Reshaping a nanobody interface with a Flavobacterium DUF4325 protein

The starting design is a nanobody that rests all three of its CDR loops on a mostly helical face of its target, a DUF4325 domain-containing protein from Flavobacterium. Every structure here is a computer model, and every effect on binding is predicted from those models rather than measured.

Target sequence: MKTQTKILLSSIVSNTETNSEGVKLFCVITKAIRNEESILLEIDSNMTLSSSFLNSSLGEVIDNYNLGILKTYLKVQTTKTQFERINTYLNKYNNAYHS

Starting nanobody: QVQLVESGGGSVQAGGSLRLSCAASGSIDSFQFFGWFRQAPGKEREGVAALIRAAERTYYANSVKGRFTVSLDNAKNTVYLQMNSLKPEDTALYYCAAALYSGRGWDRPNPDAYWGQGTQVTVSA

Backbone model:
């Protein structure tokens, strides 16, 4: 049985621009996966998620697991526009690198 | 900023064991990728084993699976490769690599990865 925990992205990272900050999110997600706990990640609307940040966070989860596992354990709460951009990133990343 | 120094190489007979160590200077707390690679004379460098810290996942080349074990000692900032049931084809110069994350494949580390100088392993028939 999976439990869900709400987490603010701003409580995990100092910025959303670098690989090193993205690795912090990667660690949080992988801990959740290992413990079979799902995360609701709240992303402030003013946070811009760089490709470097996404690659070392969400991309790294896909690379070490898969997109299905990522979506099972990570739900995102943010604006509709930002949510659509994240989904586009995930699908493009998965198709380009894991198809 | 990070330096890696391998040790533990040497000569052994086939069927023997060796444990390689890779000591890191500086902080590796944020690093998630730790890998071992090898290069035999006249051949391309190939991935041997890797560990992703937070995921607690390990990866191995098919040729070493079941014989080699990669591990990380966080307290000592040291990555190990335990090599058992060694074969002459394991003869190579072994390199340690470390990076923030694995990137596109455990056996193709990021261009920004840190590398050691290598330690020689020679396995006699």
């Amino acid at each position: 049985m999976k439990t869900q925990t709400k987490i603010l992205l701003s409580s995990i990272v100092s910025n959303t621009e670098t690989n090193s900050e993205g690795v912090k999110l990667f660690c949080v997600i992988t801990k959740a996966i290992r413990n079979e706990e799902s995360i609701l990640l709240e992303i402030d609307s003013n946070m811009t998620l760089s490709s470097s940040f996404l690659n070392s966070s969400l991309g790294e989860v896909i690379d070490n697991y898969n997109l299905g596992i990522l979506k099972t354990y990570l739900k995102v709460q943010t604006t509709k526009t930002q949510f659509e951009r994240i989904n586009t990133y995930l699908n493009k990343y998965n198709n380009a690198y894991h198809s | 900023q990070v330096q890696l120094v391998e040790s533990g190489g040497g000569s052994v007979q086939a069927g023997g064991s060796l444990r390689l160590s890779c000591a890191a200077s500086g902080s590796i707390d944020s690093f998630q990728f730790f890998g071992w690679f090898r290069q035999a004379p006249g051949k391309e460098r190939e991935g041997v084993a890797a560990l992703i810290r937070a995921a607690e996942r390990t990866y191995y080349a098919n040729s070493v699976k079941g014989r080699f074990t990669v591990s990380l000692d966080n307290a000592k900032n040291t990555v190990y490769l335990q090599m058992n049931s060694l074969k002459p084809e394991d003869t190579a110069l072994y390199y340690c690599a470390a990076a923030l994350y694995s990137g596109r494949g455990w056996d193709r580390p990021n261009p920004d990865a840190y590398w050691g100088q290598g330690t020689q392993v020679t396995v006699s028939a």

Residues are numbered sequentially along each chain, not by an antibody scheme. In CDR1, Gln32 lies against target Phe26 and Cys27. In CDR2, Ile52, Ala54 and Ala55 cover a patch formed by target Phe26, Cys27, Asn64 and Tyr65. Glu56 forms a salt bridge with target Arg34, while Arg57 and Tyr59 hydrogen-bond to target Asn64. In CDR3, Leu100 meets target Ser20, the stretch from Tyr101 to Gly103 gathers around target Glu60, and Arg104 rests on target Tyr97. Each mutant is built on the working design, the best so far, and compared with it.

1. Arg57Lys changes a CDR2 arginine that lies against target Asn64 and Tyr65 and hydrogen-bonds to the Asn64 backbone. The result is a predicted gain, and Lys57 joins the working design. Lysine keeps the positive charge and touches the same residues, though without the hydrogen bond in this model. The contacts do not explain the improvement.

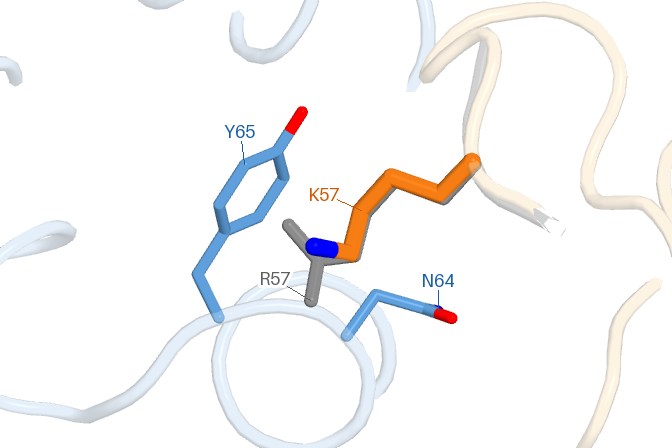
Arg57Lys beside target Asn64 and Tyr65, with the old side chain in gray, the new one in orange and target residues in blue. In every panel, a dashed line is a polar contact in that particular model; some don't hold up in repeat predictions, and the text doesn't count them.

2. Ala54Ser adds a hydroxyl to a small CDR2 residue that touches target Cys27. This brings a predicted gain and is carried forward. Serine stays against Cys27 and hydrogen-bonds to target Thr30, while its backbone bonds to target Arg34, as in the starting design. The hydroxyl probably helps by reaching a polar partner with very little added bulk.

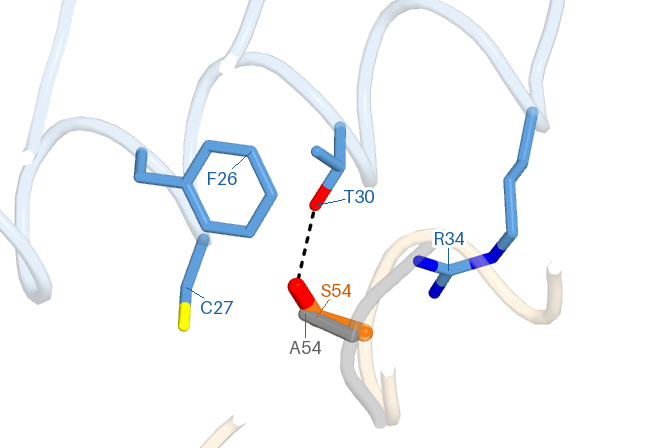
Ala54Ser with target Phe26, Cys27, Thr30 and Arg34.

3. Tyr101Trp enlarges the CDR3 ring that lies on target Asn19, Ser56 and Glu60. Predicted binding is about the same, so Tyr101 stays. Tryptophan keeps those contacts and also reaches target Val23 and Asn55. Elsewhere, the backbone of binder Ala55 gains a hydrogen bond to target Tyr65, and that of binder Gly103 loses its bond to Glu60. These changes may offset one another.

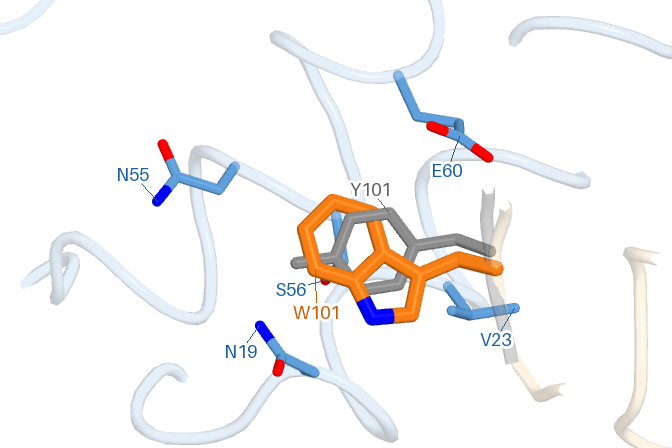
Tyr101Trp among target Asn19, Val23, Asn55, Ser56 and Glu60.

4. Gln32Val/Tyr59Thr shortens two side chains. In the working design, Gln32 touches target Val23, Phe26 and Cys27, and Tyr59 hydrogen-bonds to the side chain and backbone of target Asn64. A large predicted loss follows. Val32 reaches only Phe26, and Thr59 makes no lasting contact. Binder Lys57 also comes away from target Asn64 and Tyr65, and binder Tyr101 from target Glu60. Insufficient reach is a plausible cause, but the share of each mutation is unknown.

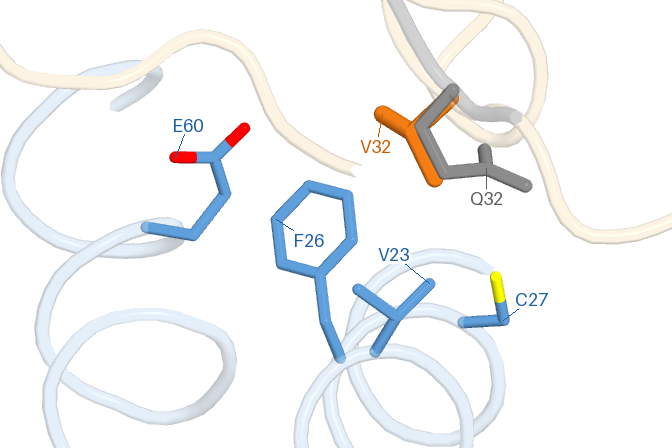
Gln32Val with target Val23, Phe26, Cys27 and Glu60.

5. Ser54Asp puts a carboxylate in place of the hydroxyl that bonds to target Thr30. The predicted loss is large, and serine is retained. Aspartate still touches target Cys27 and keeps the backbone bond to target Arg34, but the Thr30 bond is gone and no salt bridge to Arg34 appears. A larger, charged group probably pays to shed water here and gets little in return.

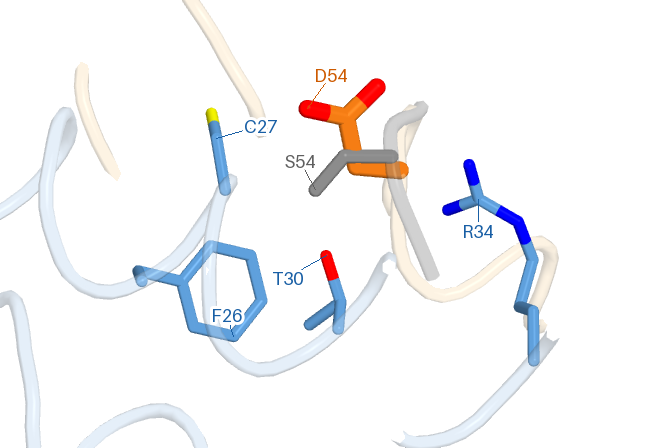
Ser54Asp beside target Phe26, Cys27, Thr30 and Arg34.

6. Gln32Phe places an aromatic ring where glutamine lies along target Val23, Phe26 and Cys27. It produces a large predicted loss and is set aside. The mutant cannot be placed reliably on the target, so its contacts are unknown. Although the patch is hydrophobic, a rigid ring may fit it less well than a slender, flexible glutamine.

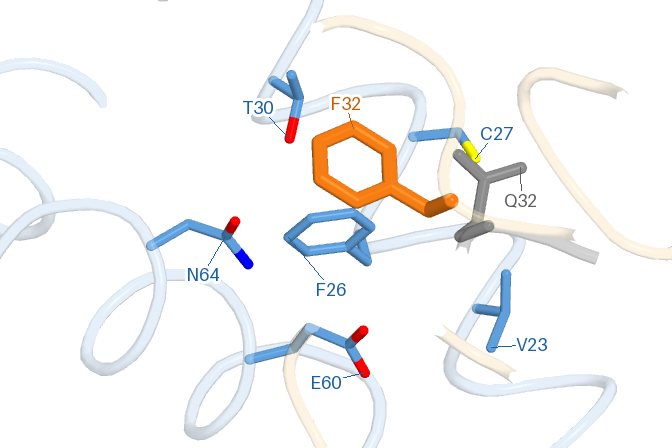
Gln32Phe with target Val23, Phe26, Cys27, Thr30, Glu60 and Asn64.

7. Ser54Asn substitutes a neutral amide for the serine that touches target Cys27 and bonds to target Thr30. The mutant shows a predicted loss, so Ser54 remains. Like aspartate, asparagine preserves the Cys27 contact and the backbone bond to target Arg34 but misses the Thr30 bond. This suggests that side-chain size and geometry matter here, and that aspartate's charge carries a further cost.

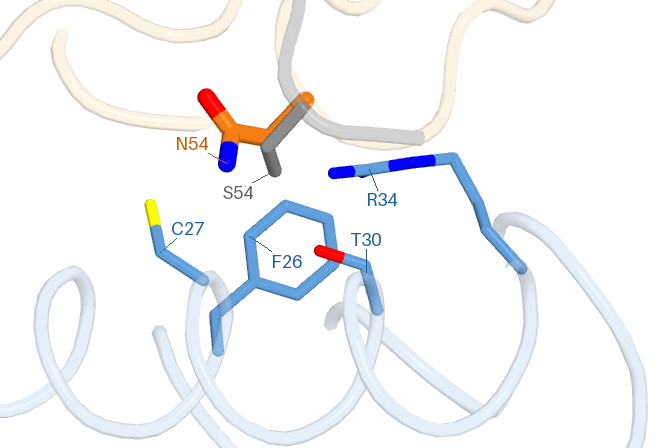
Ser54Asn next to target Phe26, Cys27, Thr30 and Arg34.

8. Ser102Asp alters a CDR3 serine that hydrogen-bonds to target Glu60 through both its backbone and its hydroxyl. The outcome is a large predicted loss, and the mutation is dropped. Modelling yields no dependable arrangement of the complex. Charge repulsion is a reasonable guess, since the new carboxylate would sit near target Glu60 and Asp63.

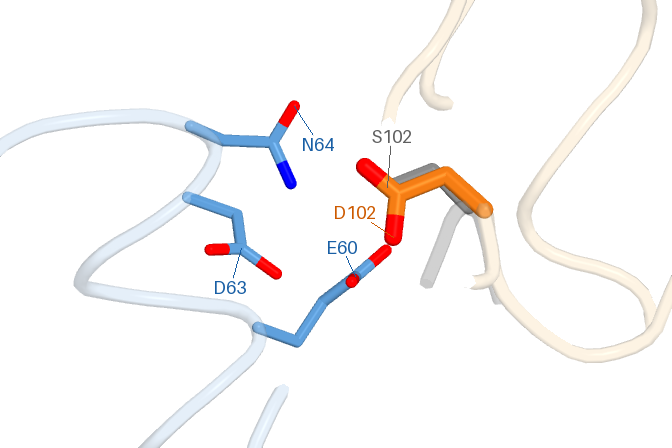
Ser102Asp, laid onto the earlier design's pose, with target Glu60, Asp63 and Asn64.

9. Tyr101Phe removes the hydroxyl from the ring that rests on target Asn19, Ser56 and Glu60. The prediction is essentially unchanged, and the working design keeps tyrosine. Phenylalanine holds the same contacts and adds target Asn55, while binder Gly103 loses its backbone bond to Glu60. With all three aromatic residues faring alike, the hydroxyl appears dispensable.

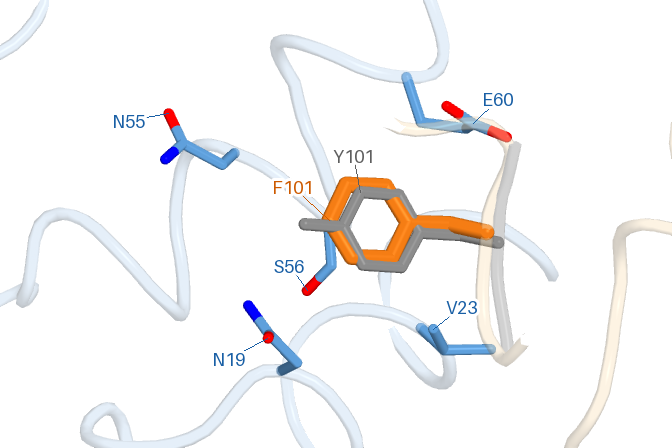
Tyr101Phe among target Asn19, Val23, Asn55, Ser56 and Glu60.

10. Tyr101Ala cuts the same side chain, which spans target Asn19, Ser56 and Glu60, back to a methyl group. This gives a large predicted loss and is not kept. Alanine touches only Glu60, although neighboring binder Leu100 picks up a contact with Asn19. The broad face of a ring is probably what this position contributes.

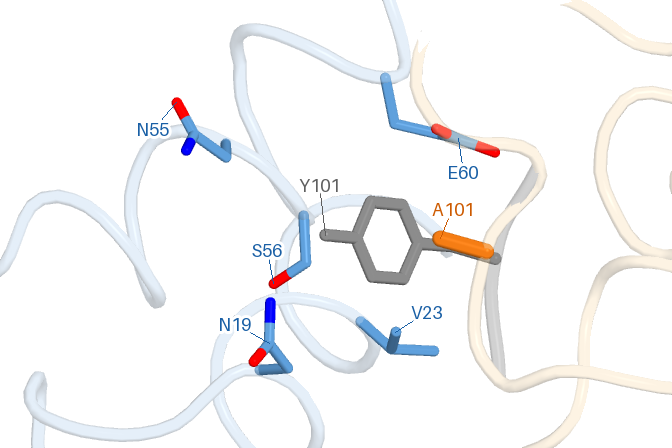
Tyr101Ala with target Asn19, Val23, Asn55, Ser56 and Glu60.

11. Ser102Arg/Gly105Arg adds two positive charges to CDR3, where Ser102 bonds to target Glu60 and Gly105 only grazes target Tyr97. Together they give a predicted gain, and both enter the working design. Arg102 keeps the backbone bond to Glu60, lies against target Asp63 and hydrogen-bonds to that residue's backbone. Arg105 finds no consistent partner. Between them, binder Arg104 now forms a salt bridge with Asp63 and hydrogen-bonds to the side chain and backbone of target Tyr93. A more positive loop plausibly suits this acidic patch, though neither mutation can be credited alone.

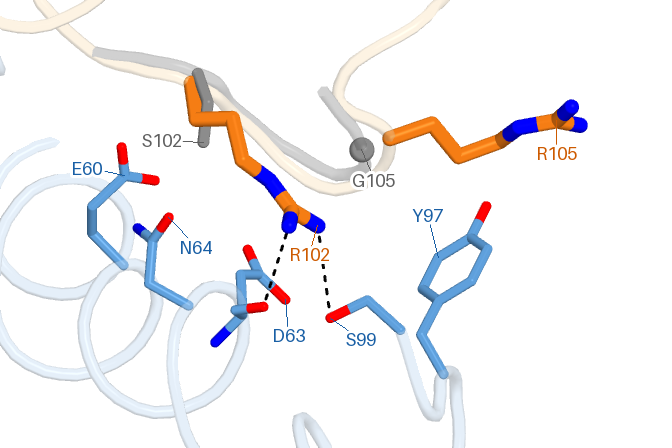
Ser102Arg/Gly105Arg with target Glu60, Asp63, Asn64, Tyr97 and Ser99.

12. Arg104Lys exchanges the arginine that pairs with target Asp63, bonds to target Tyr93 and rests on target Tyr97 for another positive residue. A predicted loss results, so Arg104 stays. Lysine retains only the Tyr97 contact. Charge alone seems insufficient, probably because arginine's flat guanidinium group can donate hydrogen bonds over a wider span while lying against aromatic rings.

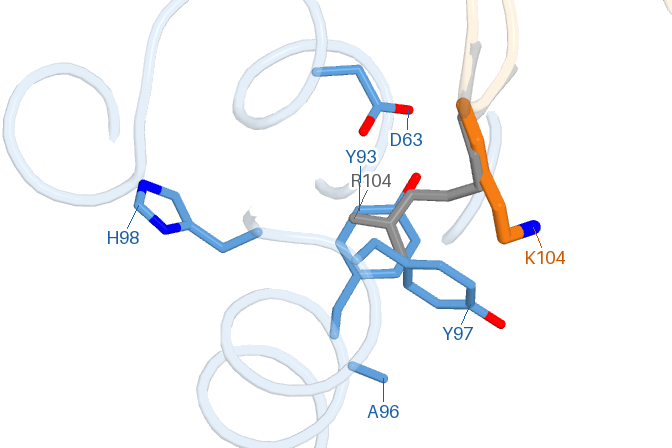
Arg104Lys beside target Asp63, Tyr93, Ala96, Tyr97 and His98.

13. Ala55Ser/Glu56Ser changes adjacent CDR2 residues: Ala55 touches target Tyr65, and Glu56 forms the salt bridge with target Arg34. The pair brings a large predicted loss and is discarded. The modelled placement is too uncertain to read contacts from. Serine cannot replace a salt bridge, and it adds polarity to a nonpolar contact, so either mutation or both could be responsible.

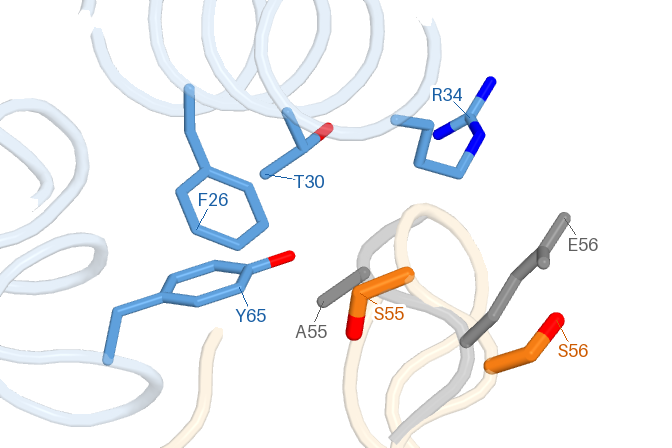
Ala55Ser/Glu56Ser, superimposed on the earlier design's pose, with target Phe26, Thr30, Arg34 and Tyr65.

14. Tyr101Lys/Arg104His replaces both the ring on target Asn19, Ser56 and Glu60 and the arginine that engages target Asp63, Tyr93 and Tyr97. There is a predicted loss, and neither mutation is adopted. Lys101 touches Ser56 and Glu60 but not Asn19. His104 stays against both tyrosines and hydrogen-bonds to Tyr93, but lacks the Asp63 salt bridge. Binder Leu100 also shifts from target Ser20 to Val23, and binder Ala55 gains target Thr30. The missing ring and the missing salt bridge may each contribute.

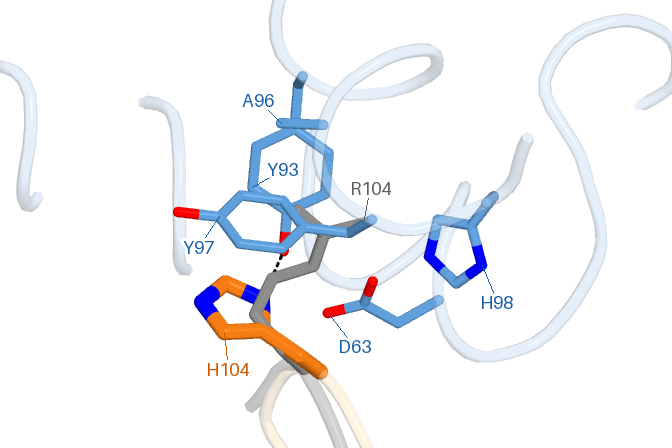
Arg104His with target Asp63, Tyr93, Ala96, Tyr97 and His98.

15. Lys57Arg restores the starting residue at a site where lysine now touches target Asn64 and Tyr65 and bonds to the Asn64 backbone. No appreciable change is predicted, and Lys57 is retained. Arginine makes the same contacts. The earlier advantage of lysine may therefore depend on the rest of the design, which is a reason to recheck a mutation after others accumulate.

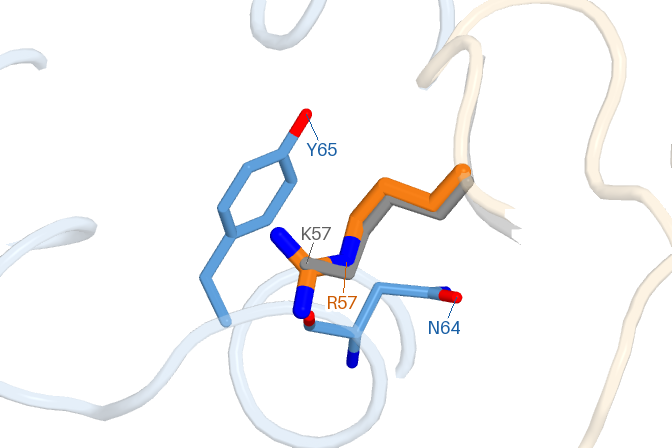
Lys57Arg beside target Asn64 and Tyr65.

16. Ser54Ala/Tyr101Ala removes the hydroxyl that bonds to target Thr30 and the ring that covers target Asn19, Ser56 and Glu60. The combination gives a predicted loss, leaving the working design as it is. Ala54 touches target Cys27 and Thr30 without hydrogen bonds, and Ala101 scarcely reaches Glu60. The direction agrees with the single mutants at these positions. The loss is milder than for Tyr101Ala alone, perhaps because CDR3 now has additional support around target Asp63.

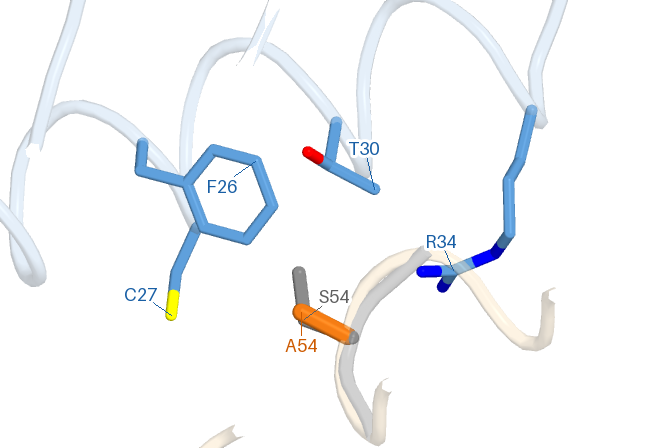
Ser54Ala with target Phe26, Cys27, Thr30 and Arg34.

17. Ala55Val puts a branched hydrophobic side chain where alanine meets target Tyr65. The predicted loss is large, and Ala55 stays. Valine touches target Phe26, Thr30, Asn64 and Tyr65, and binder Tyr101 gains target Val23, but binder Lys57 no longer lies against Asn64 or Tyr65. The extra bulk may wedge the neighboring part of CDR2 out of place, so a residue that touches more of the target need not improve the whole interface.

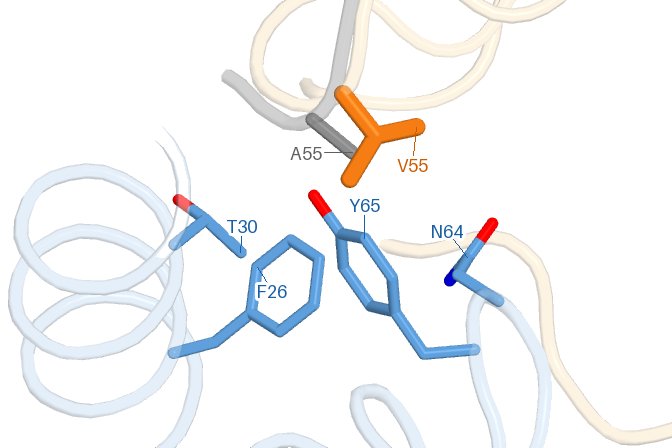
Ala55Val among target Phe26, Thr30, Asn64 and Tyr65.

The best design overall is mutant 11, which carries Ala54Ser/Arg57Lys/Ser102Arg/Gly105Arg. It shows a large predicted gain over the starting nanobody, and its interface is modelled with confidence.

Final nanobody: QVQLVESGGGSVQAGGSLRLSCAASGSIDSFQFFGWFRQAPGKEREGVAALIRSAEKTYYANSVKGRFTVSLDNAKNTVYLQMNSLKPEDTALYYCAAALYRGRRWDRPNPDAYWGQGTQVTVSA

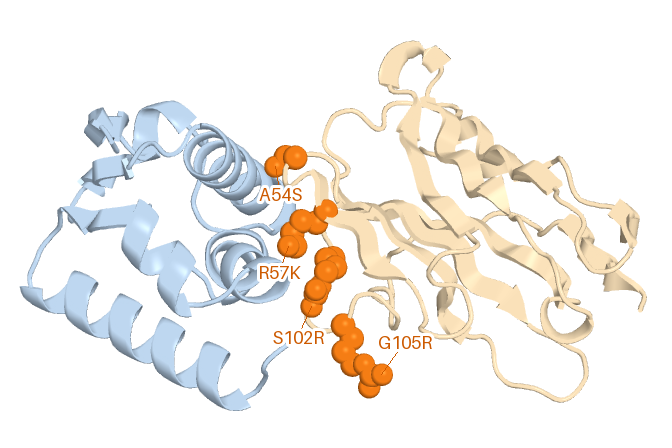
The whole final complex, with the target in pale blue, the binder in pale orange and the side chains that differ from the start as orange spheres.

Against this target, the predictions favor a closely fitted CDR2. Binder position 54 does best with serine, whose small hydroxyl reaches target Thr30, and position 55 with alanine against target Tyr65. Position 57 accepts lysine or arginine along target Asn64 and Tyr65 in the final design. Glu56, paired with target Arg34, and Tyr59, bonded to target Asn64, appear worth keeping, although each is changed only alongside another residue. In CDR1, glutamine is the preferred residue among those tried at position 32, over target Val23, Phe26 and Cys27.

In CDR3, the predictions favor an aromatic ring at position 101, whether tyrosine, phenylalanine or tryptophan, followed by a positive stretch facing target Glu60 and Asp63. Arg102 and Arg105 are supported as a pair, and position 104 does best with arginine, which links target Asp63, Tyr93 and Tyr97. The changes to avoid, according to the models, are aspartate at binder position 54 or 102, added bulk such as Phe32, Asn54 or Val55, removal of the ring at 101, and lysine as a stand-in for Arg104.